Mutating a minibinder against a DUF2141 protein

The target was the DUF2141 domain-containing protein from Glaciecola punicea.

Target sequence: MKLLNTLLTVTLLSTALCVSAKTSQLNVTFKHIEKNEGNLMVALYNSKANYKGEGSPVQYASVPASAQKVSYTFKDLEKGTYAIKLFHDVNNNGKMDTNMFGIPQEGYGFSNNVGKFGEPDFIDAAFAVDGISAIEIIVR

Starting binder: SNHYDPHREYFPSDLEELLEQFRDMYRRFKRNVHKISSLEEFEYIRNYLIRRRDALVEQARKKGNEEIIRRAEEILERILEIAREWEEAQ

A model of the two together, with the target as the first chain:
Amino acid sequence: MKLLNTLLTVTLLSTALCVSAKTSQLNVTFKHIEKNEGNLMVALYNSKANYKGEGSPVQYASVPASAQKVSYTFKDLEKGTYAIKLFHDVNNNGKMDTNMFGIPQEGYGFSNNVGKFGEPDFIDAAFAVDGISAIEIIVR
Amino acid sequence: SNHYDPHREYFPSDLEELLEQFRDMYRRFKRNVHKISSLEEFEYIRNYLIRRRDALVEQARKKGNEEIIRRAEEILERILEIAREWEEAQ
Repeated sequence: MKLLNTLLTVTLLSTALCVSAKTSQLNVTFKHIEKNEGNLMVALYNSKANYKGEGSPVQYASVPASAQKVSYTFKDLEKGTYAIKLFHDVNNNGKMDTNMFGIPQEGYGFSNNVGKFGEPDFIDAAFAVDGISAIEIIVR
Repeated sequence: SNHYDPHREYFPSDLEELLEQFRDMYRRFKRNVHKISSLEEFEYIRNYLIRRRDALVEQARKKGNEEIIRRAEEILERILEIAREWEEAQ
């Protein structure tokens, strides 16, 4: 009877510990948008594995590139570590267009403004979200 | 899973994939350099390729991968040889 009650208590506590609250949000300001056309395609990752392509972004947003500076808020986030990749889809074809030399013809960016000429490691692009958080990203 | 991520297709995080991407840029440069019609366009493309080598080398140094550095420098040497040939033909 005593051992059974201890096992049940541990089981319930373990189940409760697996549930994470989605009460955080992230305000992102995108700056230096040179072409006021199309959309910023913004991928939010909550793990290194998903960032590297083993899974999907936790959220994905299409943000109108209507000014040199625009904002977007990711809601209903778990507290944790995140990274952002974006590209500017100027012609709305859903791809980062390159020329015949493989050079990007559209803007791109990463959180912490790293990755000038290549995708940064997750740790270099990583930032914390806890409660209401805010960052700025330069579109290159 | 295998979910589509447009950023991964252009900005791979793996050094071997970055090197292969840079090698593909060399093949494209070799194939298409004759289509460049102005010195301004040529200088932009050449300088972009140099900066891509620099970024790849920086990432390889952070991970202690000297073989990737050597391969990236070899590719750029081939690019610059083609670039000199284009300049001489002007």

All structures and mutation effects described here were computed predictions, not measurements.

1. D5->E/F11->A lowered predicted affinity relative to the starting binder, the initial reference. Binder D5 had hydrogen-bonded to target Y45 and formed a salt bridge with target K85, while binder F11 lay against target Y108, F110, G118 and E119. The variant could not be placed reliably. Alanine probably left that partly aromatic patch unfilled, though the longer glutamate may also have disturbed the polar pairings.

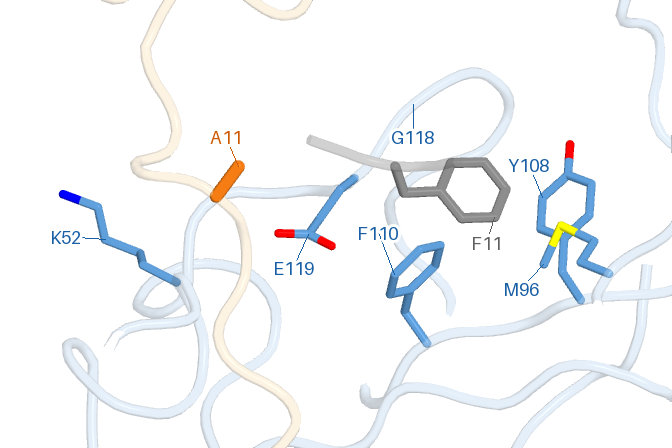
F11->A overlaid on the earlier pose near target Y108 and F110, with the old side chain gray, the new one orange and target residues blue. Here and below, any dashes link polar atoms that lie close in one sampled model; the discussion ignores those that don't recur across predictions.

2. With S1->A/F11->R, predicted affinity fell. Binder S1 had made no lasting contact, so the likelier cause was replacing the binder's F11 ring with a flexible, charged side chain beside target Y108 and F110. No dependable binding mode emerged to confirm this.

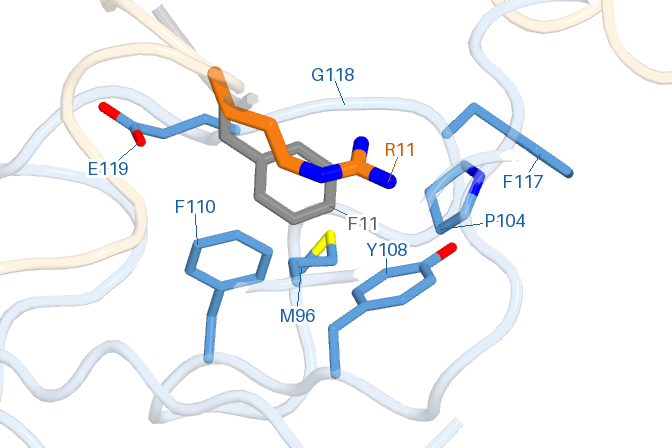
F11->R beside target M96, Y108, F110 and E119.

3. R8->I/M25->A weakened the modelled interaction. R8, in the binder's first helix, had rested on target G53, and M25, in its second, had only grazed target F101, G102 and I103. The variant's placement was uncertain, and these modest contacts did not clearly explain the loss.

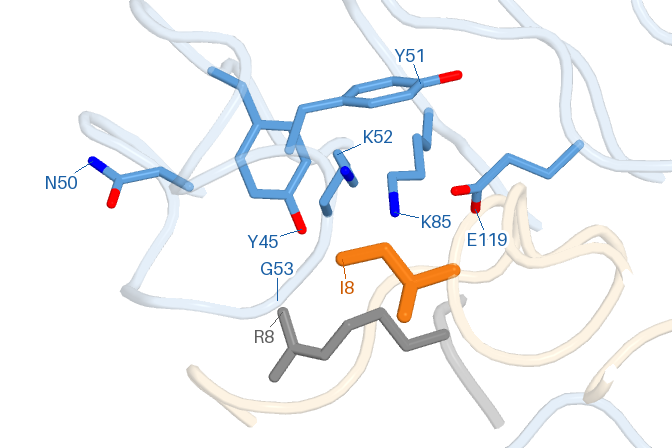
R8->I overlaid on the earlier pose, near target Y51, K52 and G53.

4. I36->L/A55->R left predicted affinity about the same, and the reference stayed. Leucine preserved the binder loop's contact with target F101. In the third helix, arginine traded alanine's packing against target F117 for a hydrogen bond to the target E119 backbone, while binder K62 lost its salt bridge to target D124. Gains and losses may have cancelled.

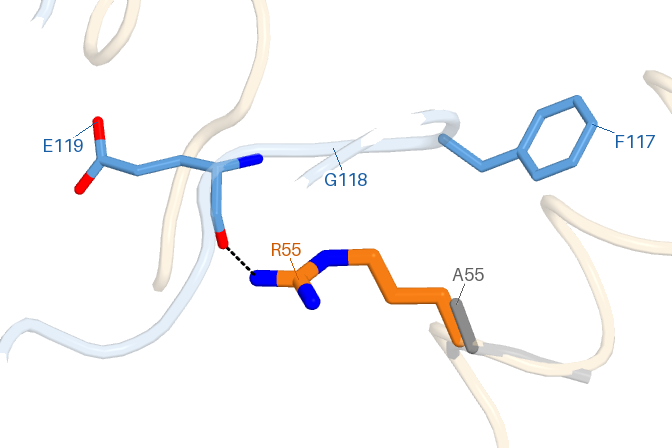
A55->R near target F117, G118 and E119, with the old binder overlaid on the new pose.

5. Predicted affinity decreased with S13->R/R28->I. Binder S13 had sat at the edge of target K52, and binder R28 had leaned on target F101. No trustworthy pose was obtained. Arginine near a lysine could have been repelled, and the shorter, branched isoleucine could have covered the ring less well.

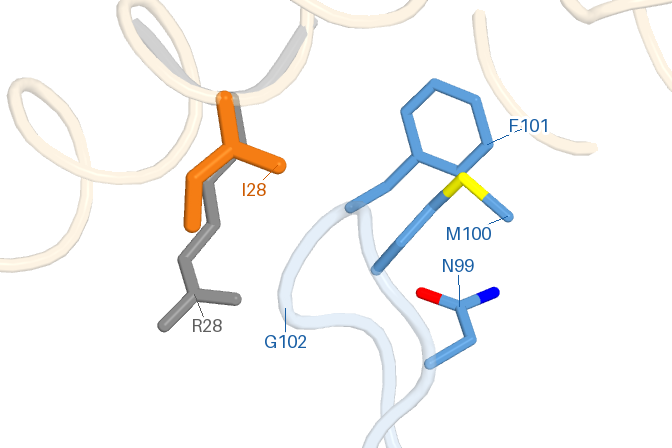
R28->I overlaid on the earlier pose, near target M100, F101 and G102.

6. R28->K/I36->V made little difference to predicted affinity and was not kept. Both new binder residues still met target F101, and the lysine also reached target M100. This target loop apparently tolerated conservative swaps that preserved a long basic side chain and a branched hydrophobic one.

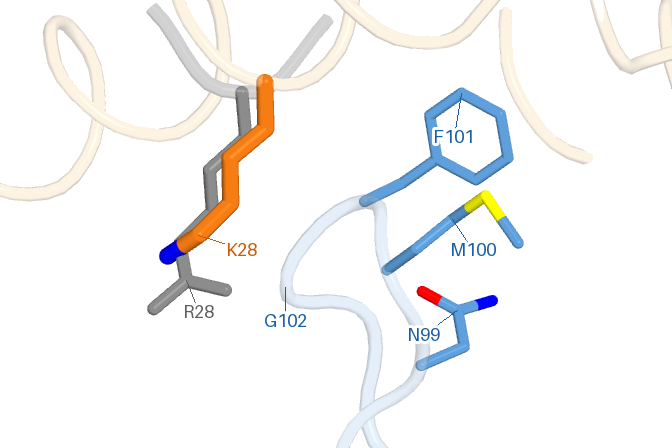
R28->K beside target N99, M100, F101 and G102.

7. With H7->V/Q59->K, predicted affinity rose, and the variant became the reference. Binder H7 had packed against target strand residues K85, L86 and F87, hydrogen-bonding to the backbone of the latter two. Valine instead made a nonpolar contact with target F110. Binder position 59 merely went from skimming target D121 to skimming target E119. Hydrophobic packing may have outweighed the lost hydrogen bonds, but a lysine near acidic residues could also have helped.

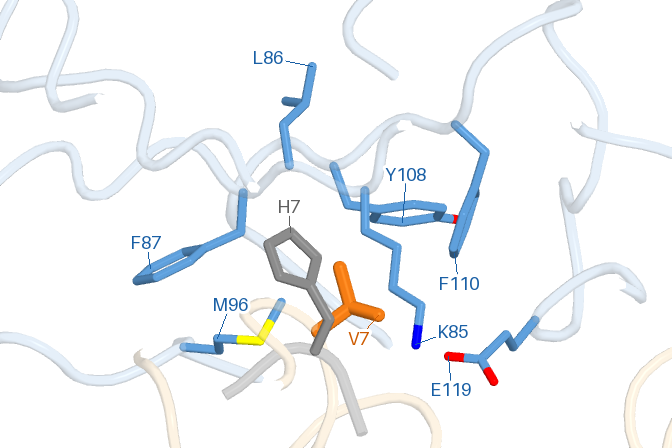
H7->V among target K85, L86, F87 and F110.

8. After Y4->W/R51->H, the modelled interaction was about as strong as before, so the reference was unchanged. Binder W4 kept the backbone hydrogen bond to target Y45 and added packing against target M41, A43, Y60 and F87. Binder H51 stayed on target F117, as arginine had. The contacts did not reveal why the extra packing brought no net gain.

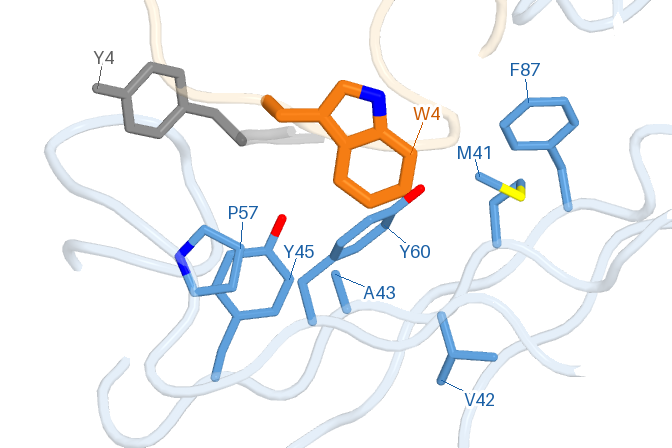
Y4->W beside target M41, A43, Y45, Y60 and F87.

9. S13->G/K63->E increased predicted affinity greatly, giving a new reference. Binder S13 had only brushed target K52 and E119, whereas glycine made a backbone hydrogen bond to E119. Binder position 63, previously without a steady contact, now formed a salt bridge with target K52, despite lying near the like-charged target D121. The binder shifted: its N2, D5 and V7 gained contacts with target S56, P57 and M41 respectively, while its Y10 left target T98 and P104 and its F11 left target G118. Glycine's backbone freedom and the charge reversal were both plausible causes, and neither was tested alone.

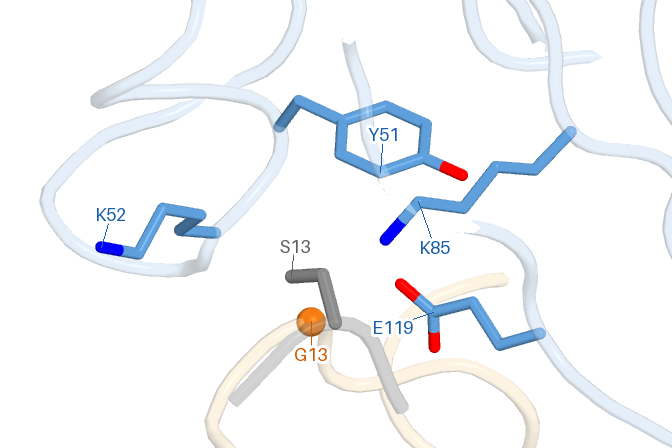
S13->G near target Y51, K52, K85 and E119, with the old binder overlaid on the new pose.

10. R8->Y/R51->M was expected to reduce affinity sharply. Binder position 8 lost its faint contact with target G53, while M51 still lay on target F117. The pose moved, and binder D5 exchanged target Y45 and P57 for a salt bridge with target K85. Binder N2 also lost its hydrogen bond to target S56. The small local changes did not explain this rearrangement.

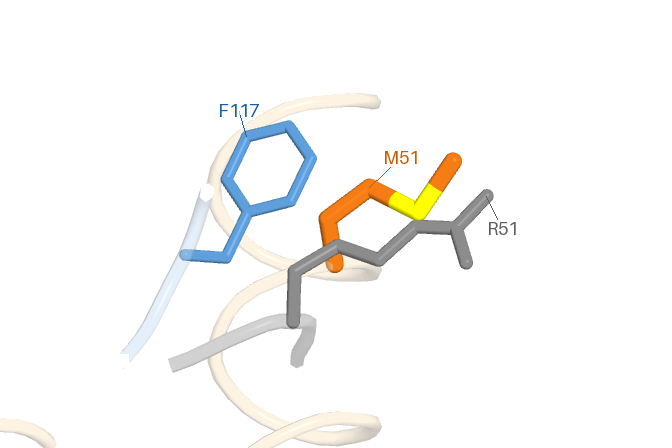
R51->M beside target F117.

11. V7->E/P12->N made the modelled interaction much weaker. In the reference, binder V7 nestled against target M41, A43, K85 and F87, whereas binder P12 made only glancing contacts. The variant had no well-defined placement. A carboxylate was probably costly on that largely nonpolar surface, even with a lysine nearby, and removing proline may have loosened the binder's loop.

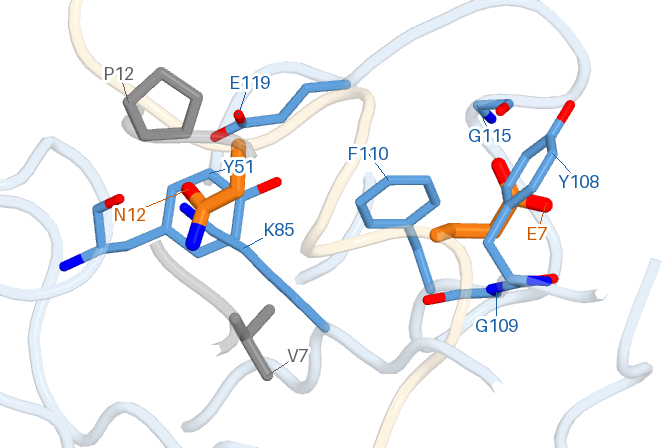
V7->E/P12->N overlaid on the earlier pose, near target Y51, K85, Y108 and F110.

12. Predicted affinity fell steeply with M25->A/R51->F. Binder M25 had contacted target I103, and binder R51 had lain along target F117. Alanine presumably could not reach as far, and a rigid ring may have been a poor substitute for flexible arginine. Without a reliable pose, both remained guesses.

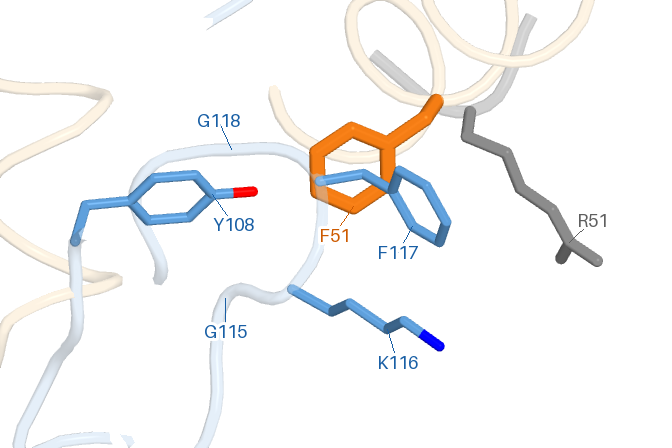
R51->F overlaid on the earlier pose, near target Y108, K116 and F117.

13. D14->T/R52->Y caused a large decrease in predicted affinity. Binder D14 had shared a backbone-to-backbone hydrogen bond with target K52, and binder R52 had lightly touched target F117 and G118. Neither replacement held a contact, and neighbouring binder G13 lost its bond to target E119. Beta-branched threonine may have reshaped the loop, since side chains also influence backbone geometry.

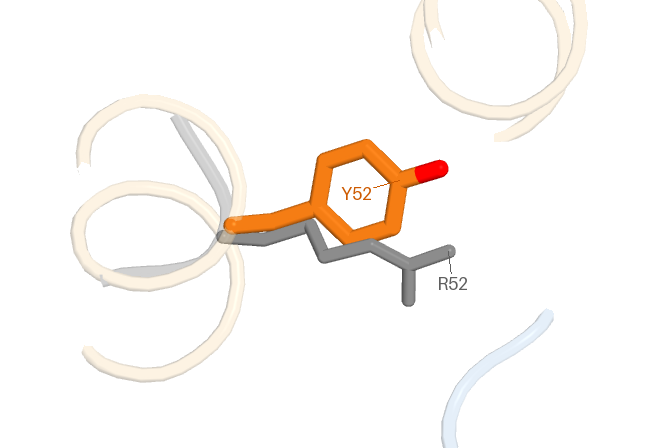
R52->Y with the old binder overlaid on the new pose and no target residue close enough to draw.

14. With V7->P/Y10->F, the modelled interaction became far weaker. Proline retained only target F87 from valine's patch. Binder Y10 had packed against target F87, K95 and M96 and hydrogen-bonded to the M96 backbone; phenylalanine, lacking the hydroxyl, kept just the M96 packing. The pose shifted too. Either the missing hydroxyl or proline's constraint on the first helix could have been responsible.

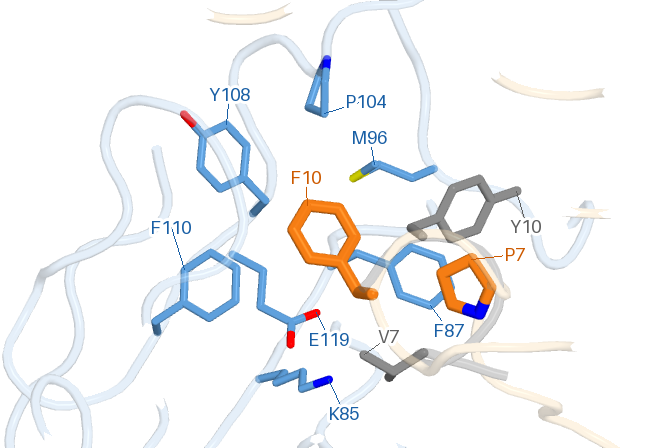
V7->P/Y10->F near target K85, F87, M96 and P104.

15. F11->M/I36->M was expected to reduce affinity substantially. Binder F11 had fitted against target M96, Y108, F110 and E119, with its backbone bonded to target K85, and binder I36 had touched target F101. The variant's pose was unreliable. Because position 36 had accepted leucine and valine in earlier pairs, losing the aromatic ring seemed the likelier cause, even though methionine is hydrophobic.

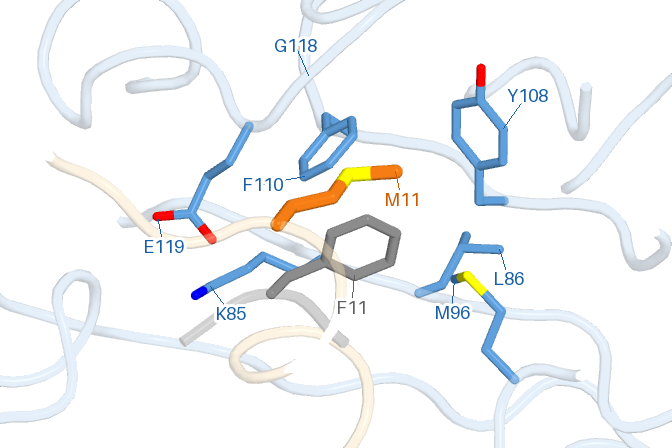
F11->M among target K85, M96, Y108, F110 and E119.

16. V7->A/M25->F brought a steep fall in predicted affinity. Alanine held none of valine's contacts with the target strands, and binder position 25 moved from target I103 to G102. The binder shifted, losing contacts with target S56, P57 and K95, although its D5 gained a salt bridge to target K85. Alanine was probably too small, and the bulkier phenylalanine may have added to the displacement.

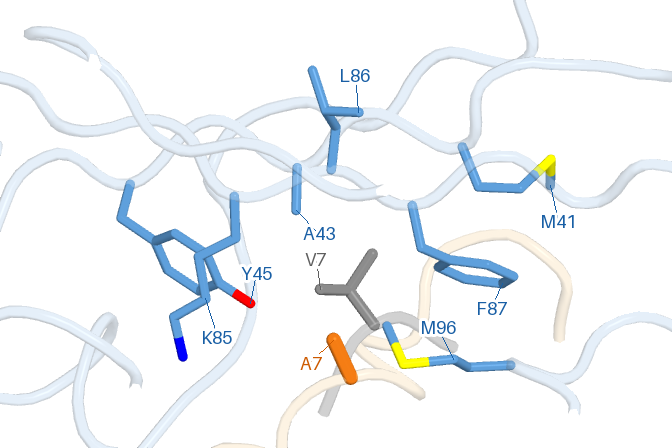
V7->A near target M41, A43, K85 and F87.

17. Predicted affinity decreased greatly with V7->F/G13->S. Binder F7 still met target A43, K85 and F87 but swapped target M41 for L86. Serine hydrogen-bonded to the target K52 backbone, replacing glycine's bond to target E119, and binder Y10 lost its packing against target F87 and K95. The large ring may have displaced the first helix, or serine may have disfavoured the loop shape that glycine allowed.

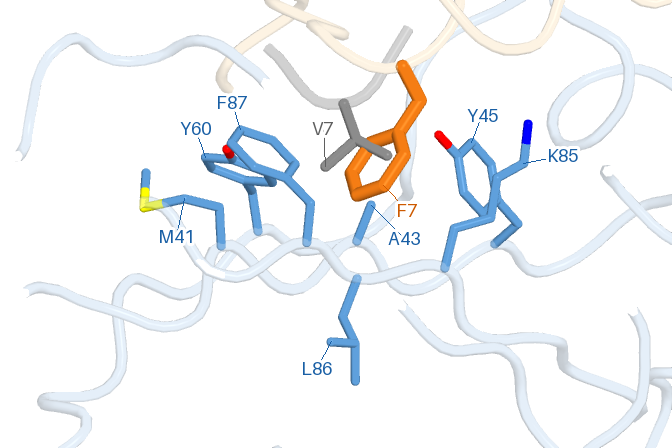
V7->F among target M41, A43, K85, L86 and F87.

18. Y4->F/P6->L weakened the modelled interaction considerably. Both original binder residues had rested against target Y60; phenylalanine went to target P57 and leucine to target G94. Binder N2 and D5 lost their hydrogen bonds to target S56 and Y45. Proline's rigidity, tyrosine's hydroxyl or both may have helped position the binder's N-terminal stretch.

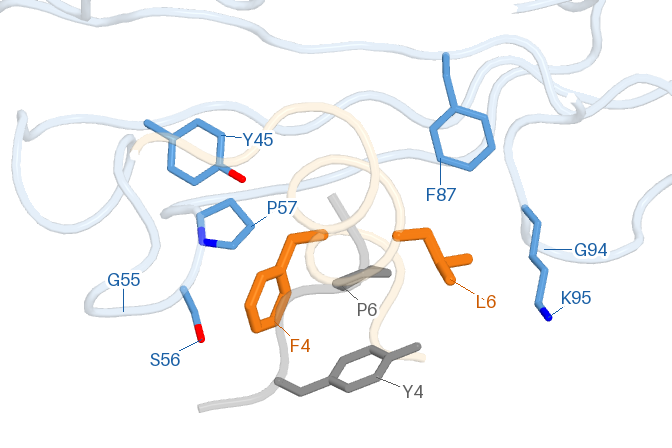
Y4->F/P6->L near target Y45, S56, P57 and G94, with the old binder overlaid on the new pose.

The best design came from trial 9 and carried H7->V/S13->G/Q59->K/K63->E. Its predicted affinity was far above that of the starting binder, and its interface was modelled with confidence.

Final sequence: SNHYDPVREYFPGDLEELLEQFRDMYRRFKRNVHKISSLEEFEYIRNYLIRRRDALVEKARKEGNEEIIRRAEEILERILEIAREWEEAQ

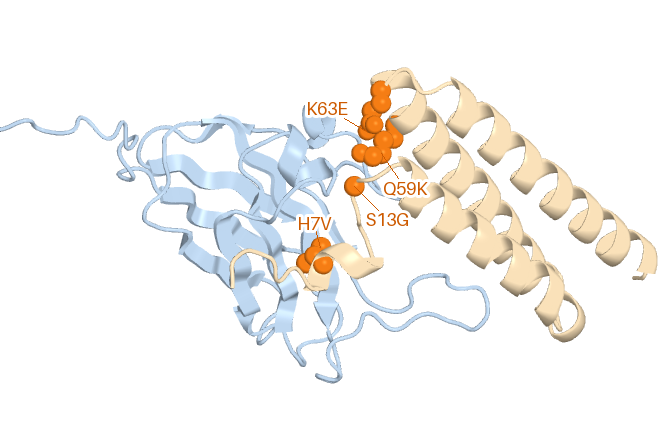
The whole final complex, with the target pale blue, the binder pale orange and side chains that differ from the start as orange spheres.

Since mutations came in pairs, preferences at single positions were inferences. On the target's strands, the predictions favoured a compact hydrophobic valine at binder position 7 against target M41, A43, K85 and F87, a tyrosine at 10 bonding to the target M96 backbone, and a phenylalanine at 11 against target Y108 and F110. Binder Y4 and P6 covered target Y60, with binder D5 bonded to target Y45. Binder G13 and D14 offered their backbones to target E119 and K52, while binder E63 and K62 supplied complementary charges for target K52 and D124.

On the target's loops, the favoured design surrounded target M100, F101 and I103 with nonpolar surface from binder M25, R28, F29, N32, I36, Y44, I45 and Y48, and covered target F117 with binder Y48 and R51. Conservative swaps at binder positions 28 and 36 appeared tolerable.

The predictions disfavoured variants that removed the ring at binder position 11, put glutamate, proline, alanine or phenylalanine in place of V7, replaced M25, or altered the loop at positions 12 to 14 once glycine was there. Extra contacts alone did not ensure higher predicted affinity, and large losses often came with broken hydrogen bonds away from the mutated sites.